Design review of a minibinder against RteC

The target was the RteC protein from Bacteroidota.

Target sequence: MVSTVAETLLGELLEKITQLEQENIREIVDPSSFMKITNHFMEALQSLVLEGNFSDQQEEIMFFKTVKPKFRSLQIYYLTLQEIILRKPSGCKKILVKFYTDEIRKICVFRCTNQQLINYYHSGATDMDALLFLRKVEVHPHWLLRPRLERDERFSTPADYLVAKFIATEKIQTFLCAELAKLEFHNPTENFNGGKKEYRWTGEAINLVELAYGLYYTGEINNGNAGIAEIVRLFETTFNIAIGKPSRRFAEIKQRKRLSKTKYLDQMKTAIDKRIDDDDEFVPRPNFR

Starting minibinder sequence: MKLESFEEDGYLFAIARFPDGTIFMLYAKLNPDKSVDDIIEKMKEVGFIEYRHSQKLKEDDDN

Co-folded model of the target and the binder:
């Protein structure tokens, strides 16, 4: 059955998205890889439908009502995410709050405009499915807005795109609310995703491990209740770097033969001490800069 | 059921009115290859489908 193969394709798509999310460490700075994968699976899904036959109308309805919208909603989500990232203004908290709030308002307008379809979909009703989720339906209720982006009538129905867009708005709203929550902490130097400011660790990852264990053992994070895995995950997200398992990396530090087991921490101490010593000295030199 | 229709901007619009006063508005894009009468017959079918759905909603609300 076409729908059975389509569900298998959906499982494979979700696995690949999960793999990409692990490679992109919490933040999606450029969703182009996600868009390539979702487009590839949508093309495979389209070929399946165009080269195959549904066994009956009920299979066709279930495909366009539940299966296809899951694929399309991911496409809409990553495309919308890319558009938001590209349009995000630089500036103060007030500008960013307005920007994200206006994007949420667009979602509200969409849901209000399509309220009758969304209520029908949420209710689990099936008695209008033949009007909404079969191909080549000619007559529509006035409240059903036809999608204009579908090119191929053999692969679209009156309502499948709108259902997909509704599903996508749930993910988009979650993203927007999370971005608004980050702004409530009032840290202007922290992580301006749309401003394209990222912090990257350019030194050795093992030095981050030393630092993470230093913070863990001195216990100044969450009154000492932050676990080492939490602190390492925080560093991986903040500095956009893969550290791996903390215990394995710490074992590498313990096995050092020639170097101090706290080599990096010692370097940090020395650098601070040198700056303090330099500030205490008077040096009558020409200021030529 | 009574159905009144009119054409505008390449579309056929219709109002389907039922004896209990319930109304549904419908539309279809006109196609030179298809008879308007065939579209009107389909509109009657869709009107009945909408009507049956609305009556199920009233039954659910009354429970």
């Amino acid at each position: 059955m076409v729908s059975t193969v389509a569900e298998t394709l959906l499982g494979e798509l979700l696995e690949k998205i999960t793999q990409l999310e692990q490679e992109n460490i919490r933040e999606i700075v450029d969703p182009s890889s996600f868009m390539k994968i979702t487009n590839h699976f949508m093309e495979a899904l389209q070929s399946l439908v165009l080269e195959g036959n549904f066994s009956d109308q009920q299979e066709e309805i279930m495909f366009f009502k539940t299966v296809k919208p899951k694929f399309r909603s991911l496409q809409i989500y990553y495309l919308t995410l890319q558009e938001i990232i590209l349009r995000k203004p630089s500036g103060c908290k007030k500008i960013l709050v307005k920007f994200y709030t206006d994007e949420i308002r667009k979602i509200c307008v969409f849901r209000c405009t399509n309220q009758q379809l969304i209520n029908y979909y949420h209710s689990g009703a099936t008695d209008m499915d033949a009007l909404l989720f079969l191909r080549k339906v000619e007559v529509h209720p006035h409240w059903l807005l036809r999608p204009r982006l579908e090119r191929d009538e053999r692969f679209s129905t009156p309502a499948d795109y709108l259902v997909a867009k509704f599903i996508a708005t749930e993910k988009i709203q979650t993203f927007l609310c999370a971005e608004l929550a980050k702004l409530e902490f009032h840290n202007p130097t922290e992580n301006f995703n749309g401003g394209k400011k990222e912090y990257r660790w350019t030194g050795e990852a093992i030095n981050l491990v030393e630092l993470a264990y230093g913070l863990y053992y001195t216990g100044e994070i969450n009154n000492g209740n932050a676990g080492i895995a939490e602190i390492v995950r925080l560093f991986e997200t903040t500095f956009n770097i893969a550290i791996g398992k903390p215990s394995r990396r710490f074992a590498e530090i313990k096995q050092r033969k020639r170097l101090s087991k706290t080599k990096y921490l010692d370097q940090m101490k020395t650098a601070i001490d040198k700056r303090i010593d330099d500030d205490d000295e008077f040096v009558p030199r020409p200021n030529f800069r | 059921m009574k159905l009144e229709s009119f054409e505008e901007d390449g579309y056929l619009f219709a109002i389907a009115r039922f004896p209990d006063g319930t109304i549904f508005m419908l539309y279809a894009k006109l196609n030179p290859d298809k008879s308007v009468d065939d579209i009107i017959e389909k509109m009657k079918e869709v009107g009945f489908i909408e009507y049956r759905h609305s009556q199920k909603l009233k039954e659910d609300d009354d429970n």

All structures and outcomes described here are computed predictions, and none has been tested by experiment.

The first mutant made the replacements Y11I+L26K+E50D in the binder, and binding was expected to fall far below that of the starting design, the initial baseline. In that design, binder L26 on the third strand lay against target V139, while E50 on the binder helix met target P141 and hydrogen-bonded to W143. Binder Y11 had no steady contact. The mutant could not be placed reliably on the target. A charge at 26 or a shorter reach at 50 may have been responsible, but neither was tried alone.

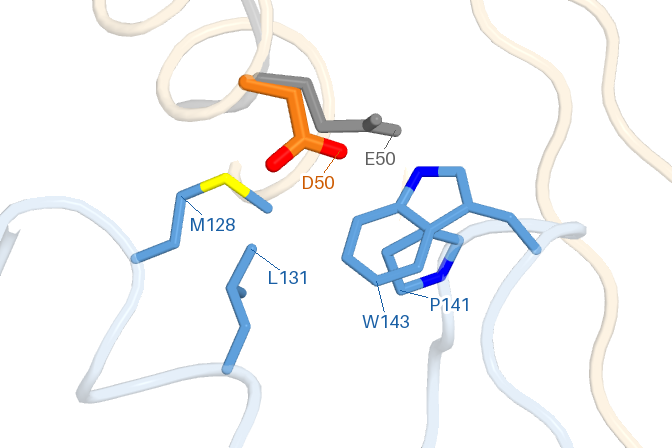
Binder replacement E50D, with the old side chain in gray, the new one in orange, and target M128, L131, P141 and W143 in blue. The close-ups each come from a single predicted structure, whose polar contacts are dashed; the discussion ignores those that don't recur across predictions.

Predicted binding after L26V+K29H+E50R was much weaker than the baseline's, with no dependable bound arrangement. Binder K29 had only grazed target E138, and valine kept position 26 hydrophobic. The charge reversal at 50 was a plausible cause, since an arginine side chain cannot accept a hydrogen bond from target W143 as glutamate can.

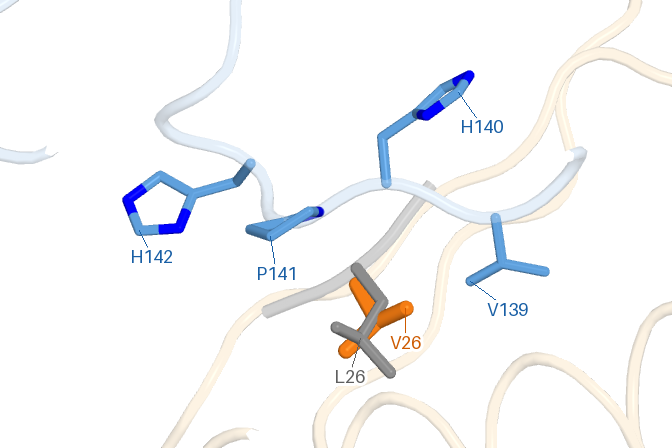
Binder replacement L26V beside target V139, H140, P141 and H142.

L26R+Y27W+A28V was computed to destabilize the complex. In the baseline, binder Y27 paired its backbone with target H140, lay along H140 to H142 and hydrogen-bonded to the backbone of L144, while binder L26 and A28 both touched target V139. The mutant sat differently: R26 and V28 had no steady partners, and W27 rested on target C108, R111, C112 and Q115, hydrogen-bonding to the last. The three larger side chains probably no longer fitted the original target loop.

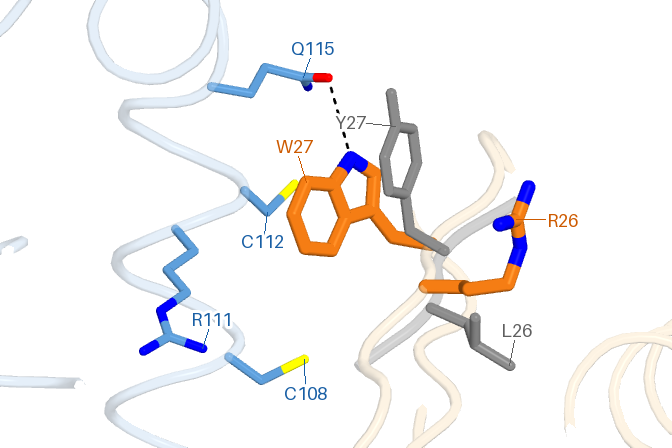
Binder replacements Y27W and L26R, with target C108, R111, C112 and Q115.

L26V+K34S+K44R made for a far worse predicted binder, which found no convincing position on the target. Binder K34 had reached from a loop to form a salt bridge with target E138, whereas binder K44 had no regular contact. Serine is short and uncharged, so losing that bridge was a reasonable explanation.

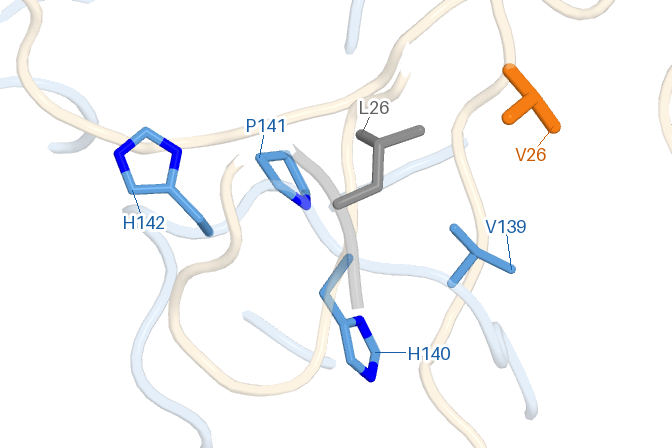
Binder replacement L26V and the target loop from V139 to H142.

With Y11M+L26I+Y27E, binding was expected to decrease sharply from the baseline, and the mode of binding was left uncertain. Isoleucine preserved the hydrophobic character facing target V139, but glutamate removed the aromatic ring at the binder position that had covered target H140, P141 and H142. That looked the more damaging change.

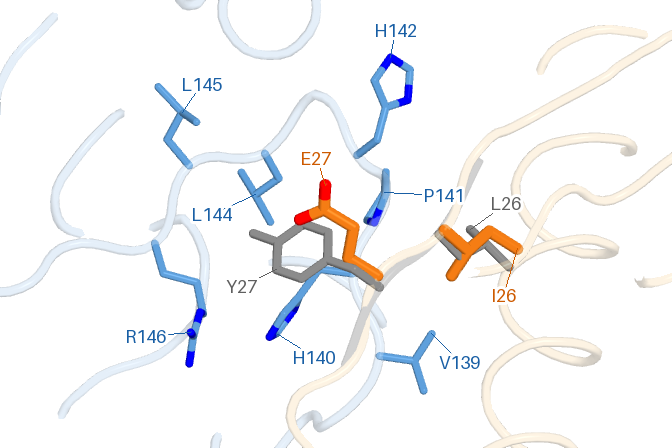
Binder replacements Y27E and L26I near target V139 to H142 and L144 to R146.

Modelled binding after M25E+L26V+V46A was much stronger, and this mutant became the baseline. Binder E25 kept methionine's backbone pairing and packing with target H142, although a further hydrogen bond to that residue dropped out. Binder V26 touched target H140 as well as V139, and A46 retained the contacts with target L131 and V139. Elsewhere, binder K42 exchanged its contact with target V139 for a salt bridge to E138, and binder E50 gained a contact with target M128.

Smaller side chains at 26 and 46 may have let the strand and helix settle more closely around target V139, though no single replacement could be credited. L26V had also appeared in two much weaker mutants, which suggested that the accompanying replacements mattered greatly.

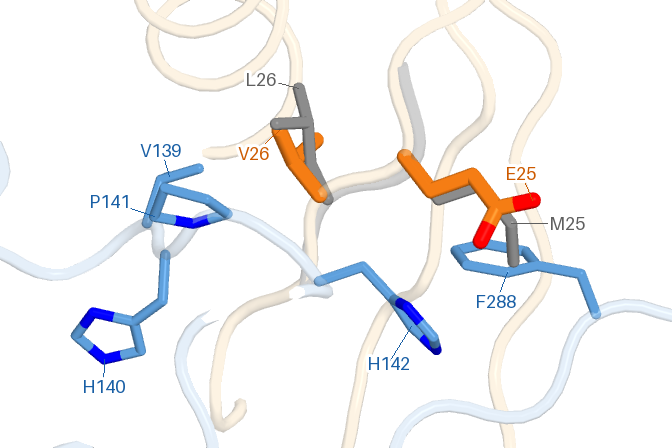
Binder replacements M25E and L26V, with target V139 to H142 and F288.

Adding E8K+F13Y+I39L was predicted to stabilize the complex further, and all three replacements were carried into the baseline. Binder positions 8 and 13, on the first two strands, had no steady target contact before or after. On the helix, L39 leaned on target E138 as isoleucine had. The contacts did not explain the gain.

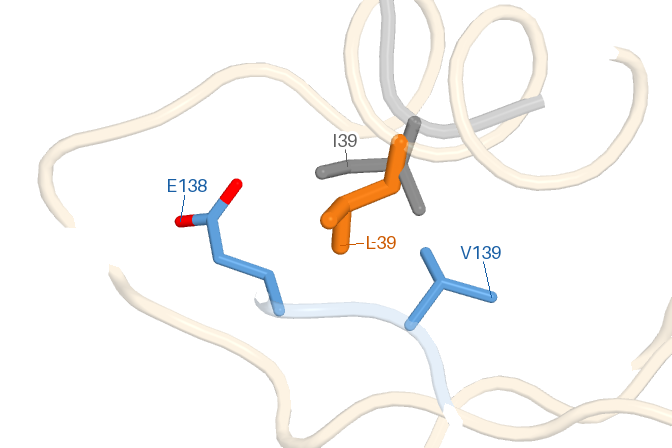
Binder replacement I39L beside target E138 and V139.

V26I+Y27F+K56R gave a far poorer binder in the predictions, with no trustworthy placement. Binder V26 had touched target V139 and H140, and binder K56 had just brushed target D127. Binder Y27, which by now also reached target P147, still hydrogen-bonded to the backbone of L144. Phenylalanine keeps the ring but lacks the hydroxyl for that bond, so the ring alone may not have sufficed. Crowding by isoleucine at 26 was also possible.

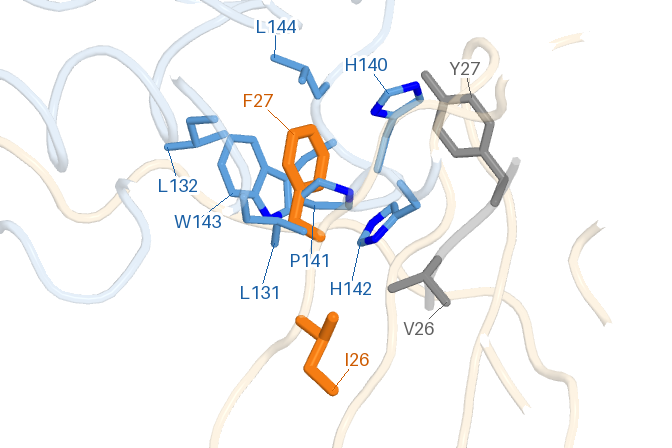
Binder replacements Y27F and V26I, with target L131, L132 and H140 to L144.

For Y27M+K42L+I49M, binding was expected to drop far below the baseline, and the binder shifted on the target. Its M27 kept the backbone pairing with target H140 but lost the contacts with P141 and P147 and the bond to L144. Binder L42 touched target V139 in place of the salt bridge to E138, and binder M49 held target L131 but not M128. Binder V26 also parted from target H140, and binder A46 from target V139. Backbone pairing apparently could not keep the loop seated without the surrounding side-chain contacts.

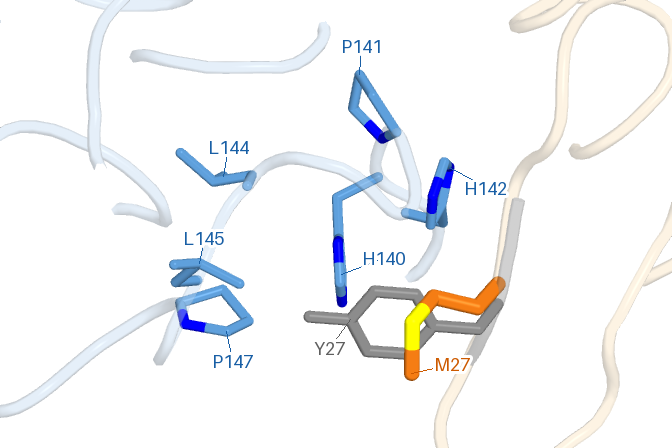
Binder replacement Y27M among target H140 to H142, L144, L145 and P147.

Computed binding after K34R+K42W+E50K was much weaker. Binder R34 preserved its salt bridge to target E138, while W42 gave up the other bridge and lay against target V137 and V139. Binder K50 stayed on target M128 and paired with D127, abandoning P141 and W143. Binder Y27 gained packing on target L144, but binder A46, I49 and H53 lost touch with target V139, M128 and Y120, respectively. The new contacts seemed to come at the expense of the fit along the helix.

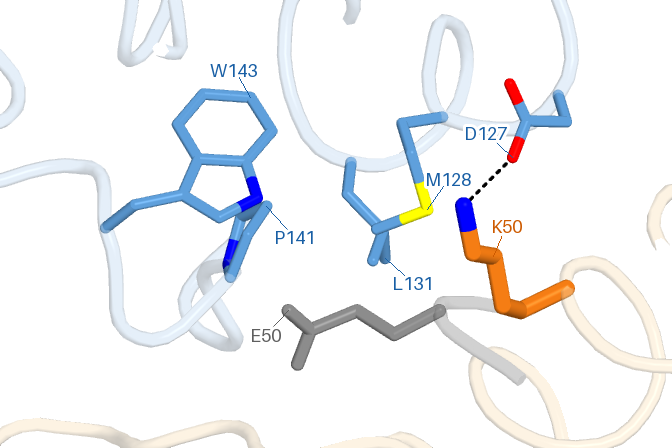
Binder replacement E50K, with target D127, M128, L131, P141 and W143.

The predicted outcome of N31T+K34S+K56R was a greatly destabilized complex with no well-defined arrangement. Binder N31 had made no steady contact and K56 only a marginal one with target D127, leaving the salt bridge from binder K34 to target E138 as the clearest loss. Both mutants containing K34S fared badly, but so did both containing K56R, so the cause remained open.

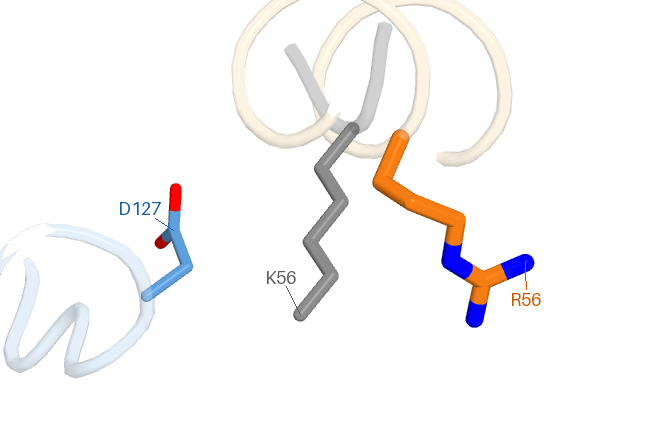
Binder replacement K56R beside target D127.

E25Q+A28L+K42Q made for a much worse modelled binder that could not be positioned with confidence. Glutamine could in principle keep the backbone pairing of binder position 25 with target H142, but at 42 it could not form the salt bridge to target E138. Binder A28 had sat directly against target V139, where leucine may have been too bulky.

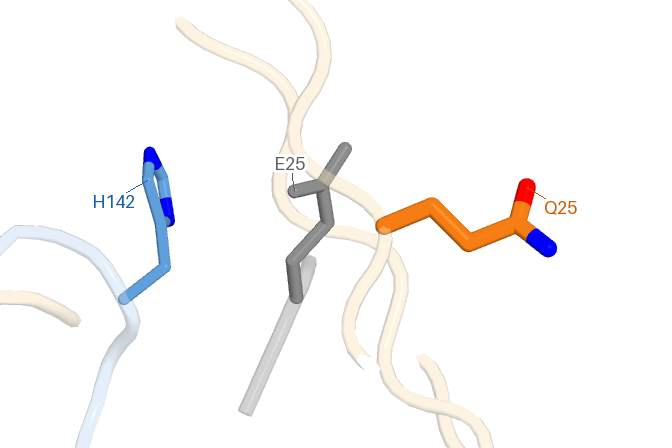
Binder replacement E25Q beside target H142.

With E25Q+K42L+S54Y, binding was expected to stay about level, and the baseline was kept. Binder Q25 retained backbone pairing and packing with target H142, though with a hydrogen bond lost. Binder L42 had no salt bridge and only skimmed target E138 and V139, and binder position 54 had no steady contact as serine or tyrosine. The charges at 25 and 42 therefore appeared dispensable, which pointed toward A28L as the main problem in the preceding mutant.

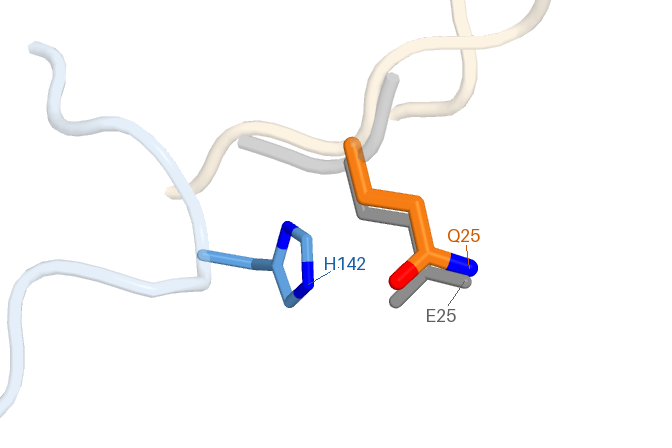
Glutamate and glutamine at the site of binder replacement E25Q, with target H142.

Predicted binding after Y27M+K42A+M43S was far weaker, and no reliable complex emerged. The replacements removed the binder tyrosine that had spanned target H140 to H142 and P147, the lysine that had paired with target E138, and the methionine that had rested on target V139. Since losing that lysine had been tolerated once, the changes at 27 and 43 were the likelier causes.

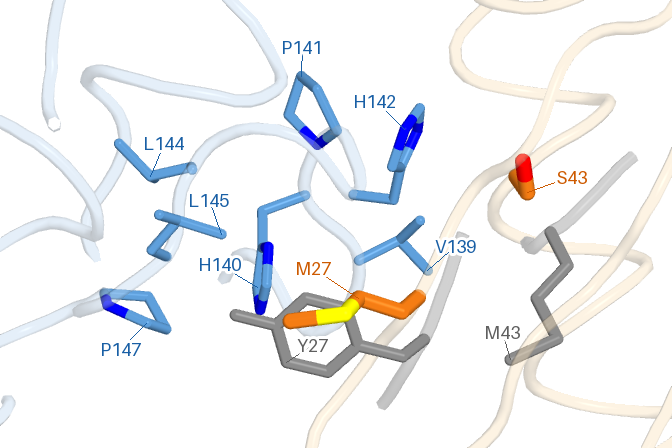
Binder replacements Y27M and M43S, with target V139 to H142, L144, L145 and P147.

The best design overall combined M25E+L26V+V46A with E8K+F13Y+I39L. It was predicted to bind far better than the starting design, through a confidently modelled interface.

Final minibinder sequence: MKLESFEKDGYLYAIARFPDGTIFEVYAKLNPDKSVDDLIEKMKEAGFIEYRHSQKLKEDDDN

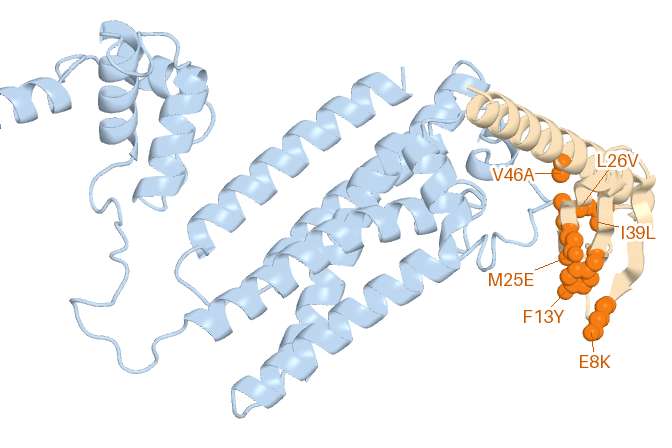
The whole final complex, with the target in pale blue, the binder in pale orange and the side chains that differ from the start as orange spheres.

The predictions favored a binder whose third strand paired with the target loop, joining binder positions 25 and 27 to target H142 and H140 through the backbone. Position 25 accepted glutamate or glutamine. Position 27 appeared to need tyrosine, with its ring for packing and its hydroxyl for the backbone of target L144. Every mutant that replaced it did worse, although always alongside other replacements. Around target V139, the preferred binder surface was hydrophobic, combining small V26, A28 and A46 with the longer M43.

The predictions also favored a positive side chain at binder position 34 facing target E138, with binder L39 packed alongside and the second salt bridge from K42 apparently optional. Further along the helix, they favored hydrophobic I49 on target M128 and L131, E50 hydrogen-bonded to target W143, and H53, which was never varied, against target Y120, D127 and M128. On this evidence, the changes to avoid in the binder were losing Y27, placing a positive charge at 26 or 50, enlarging 28, shortening E50, and putting serine at 34 or 43.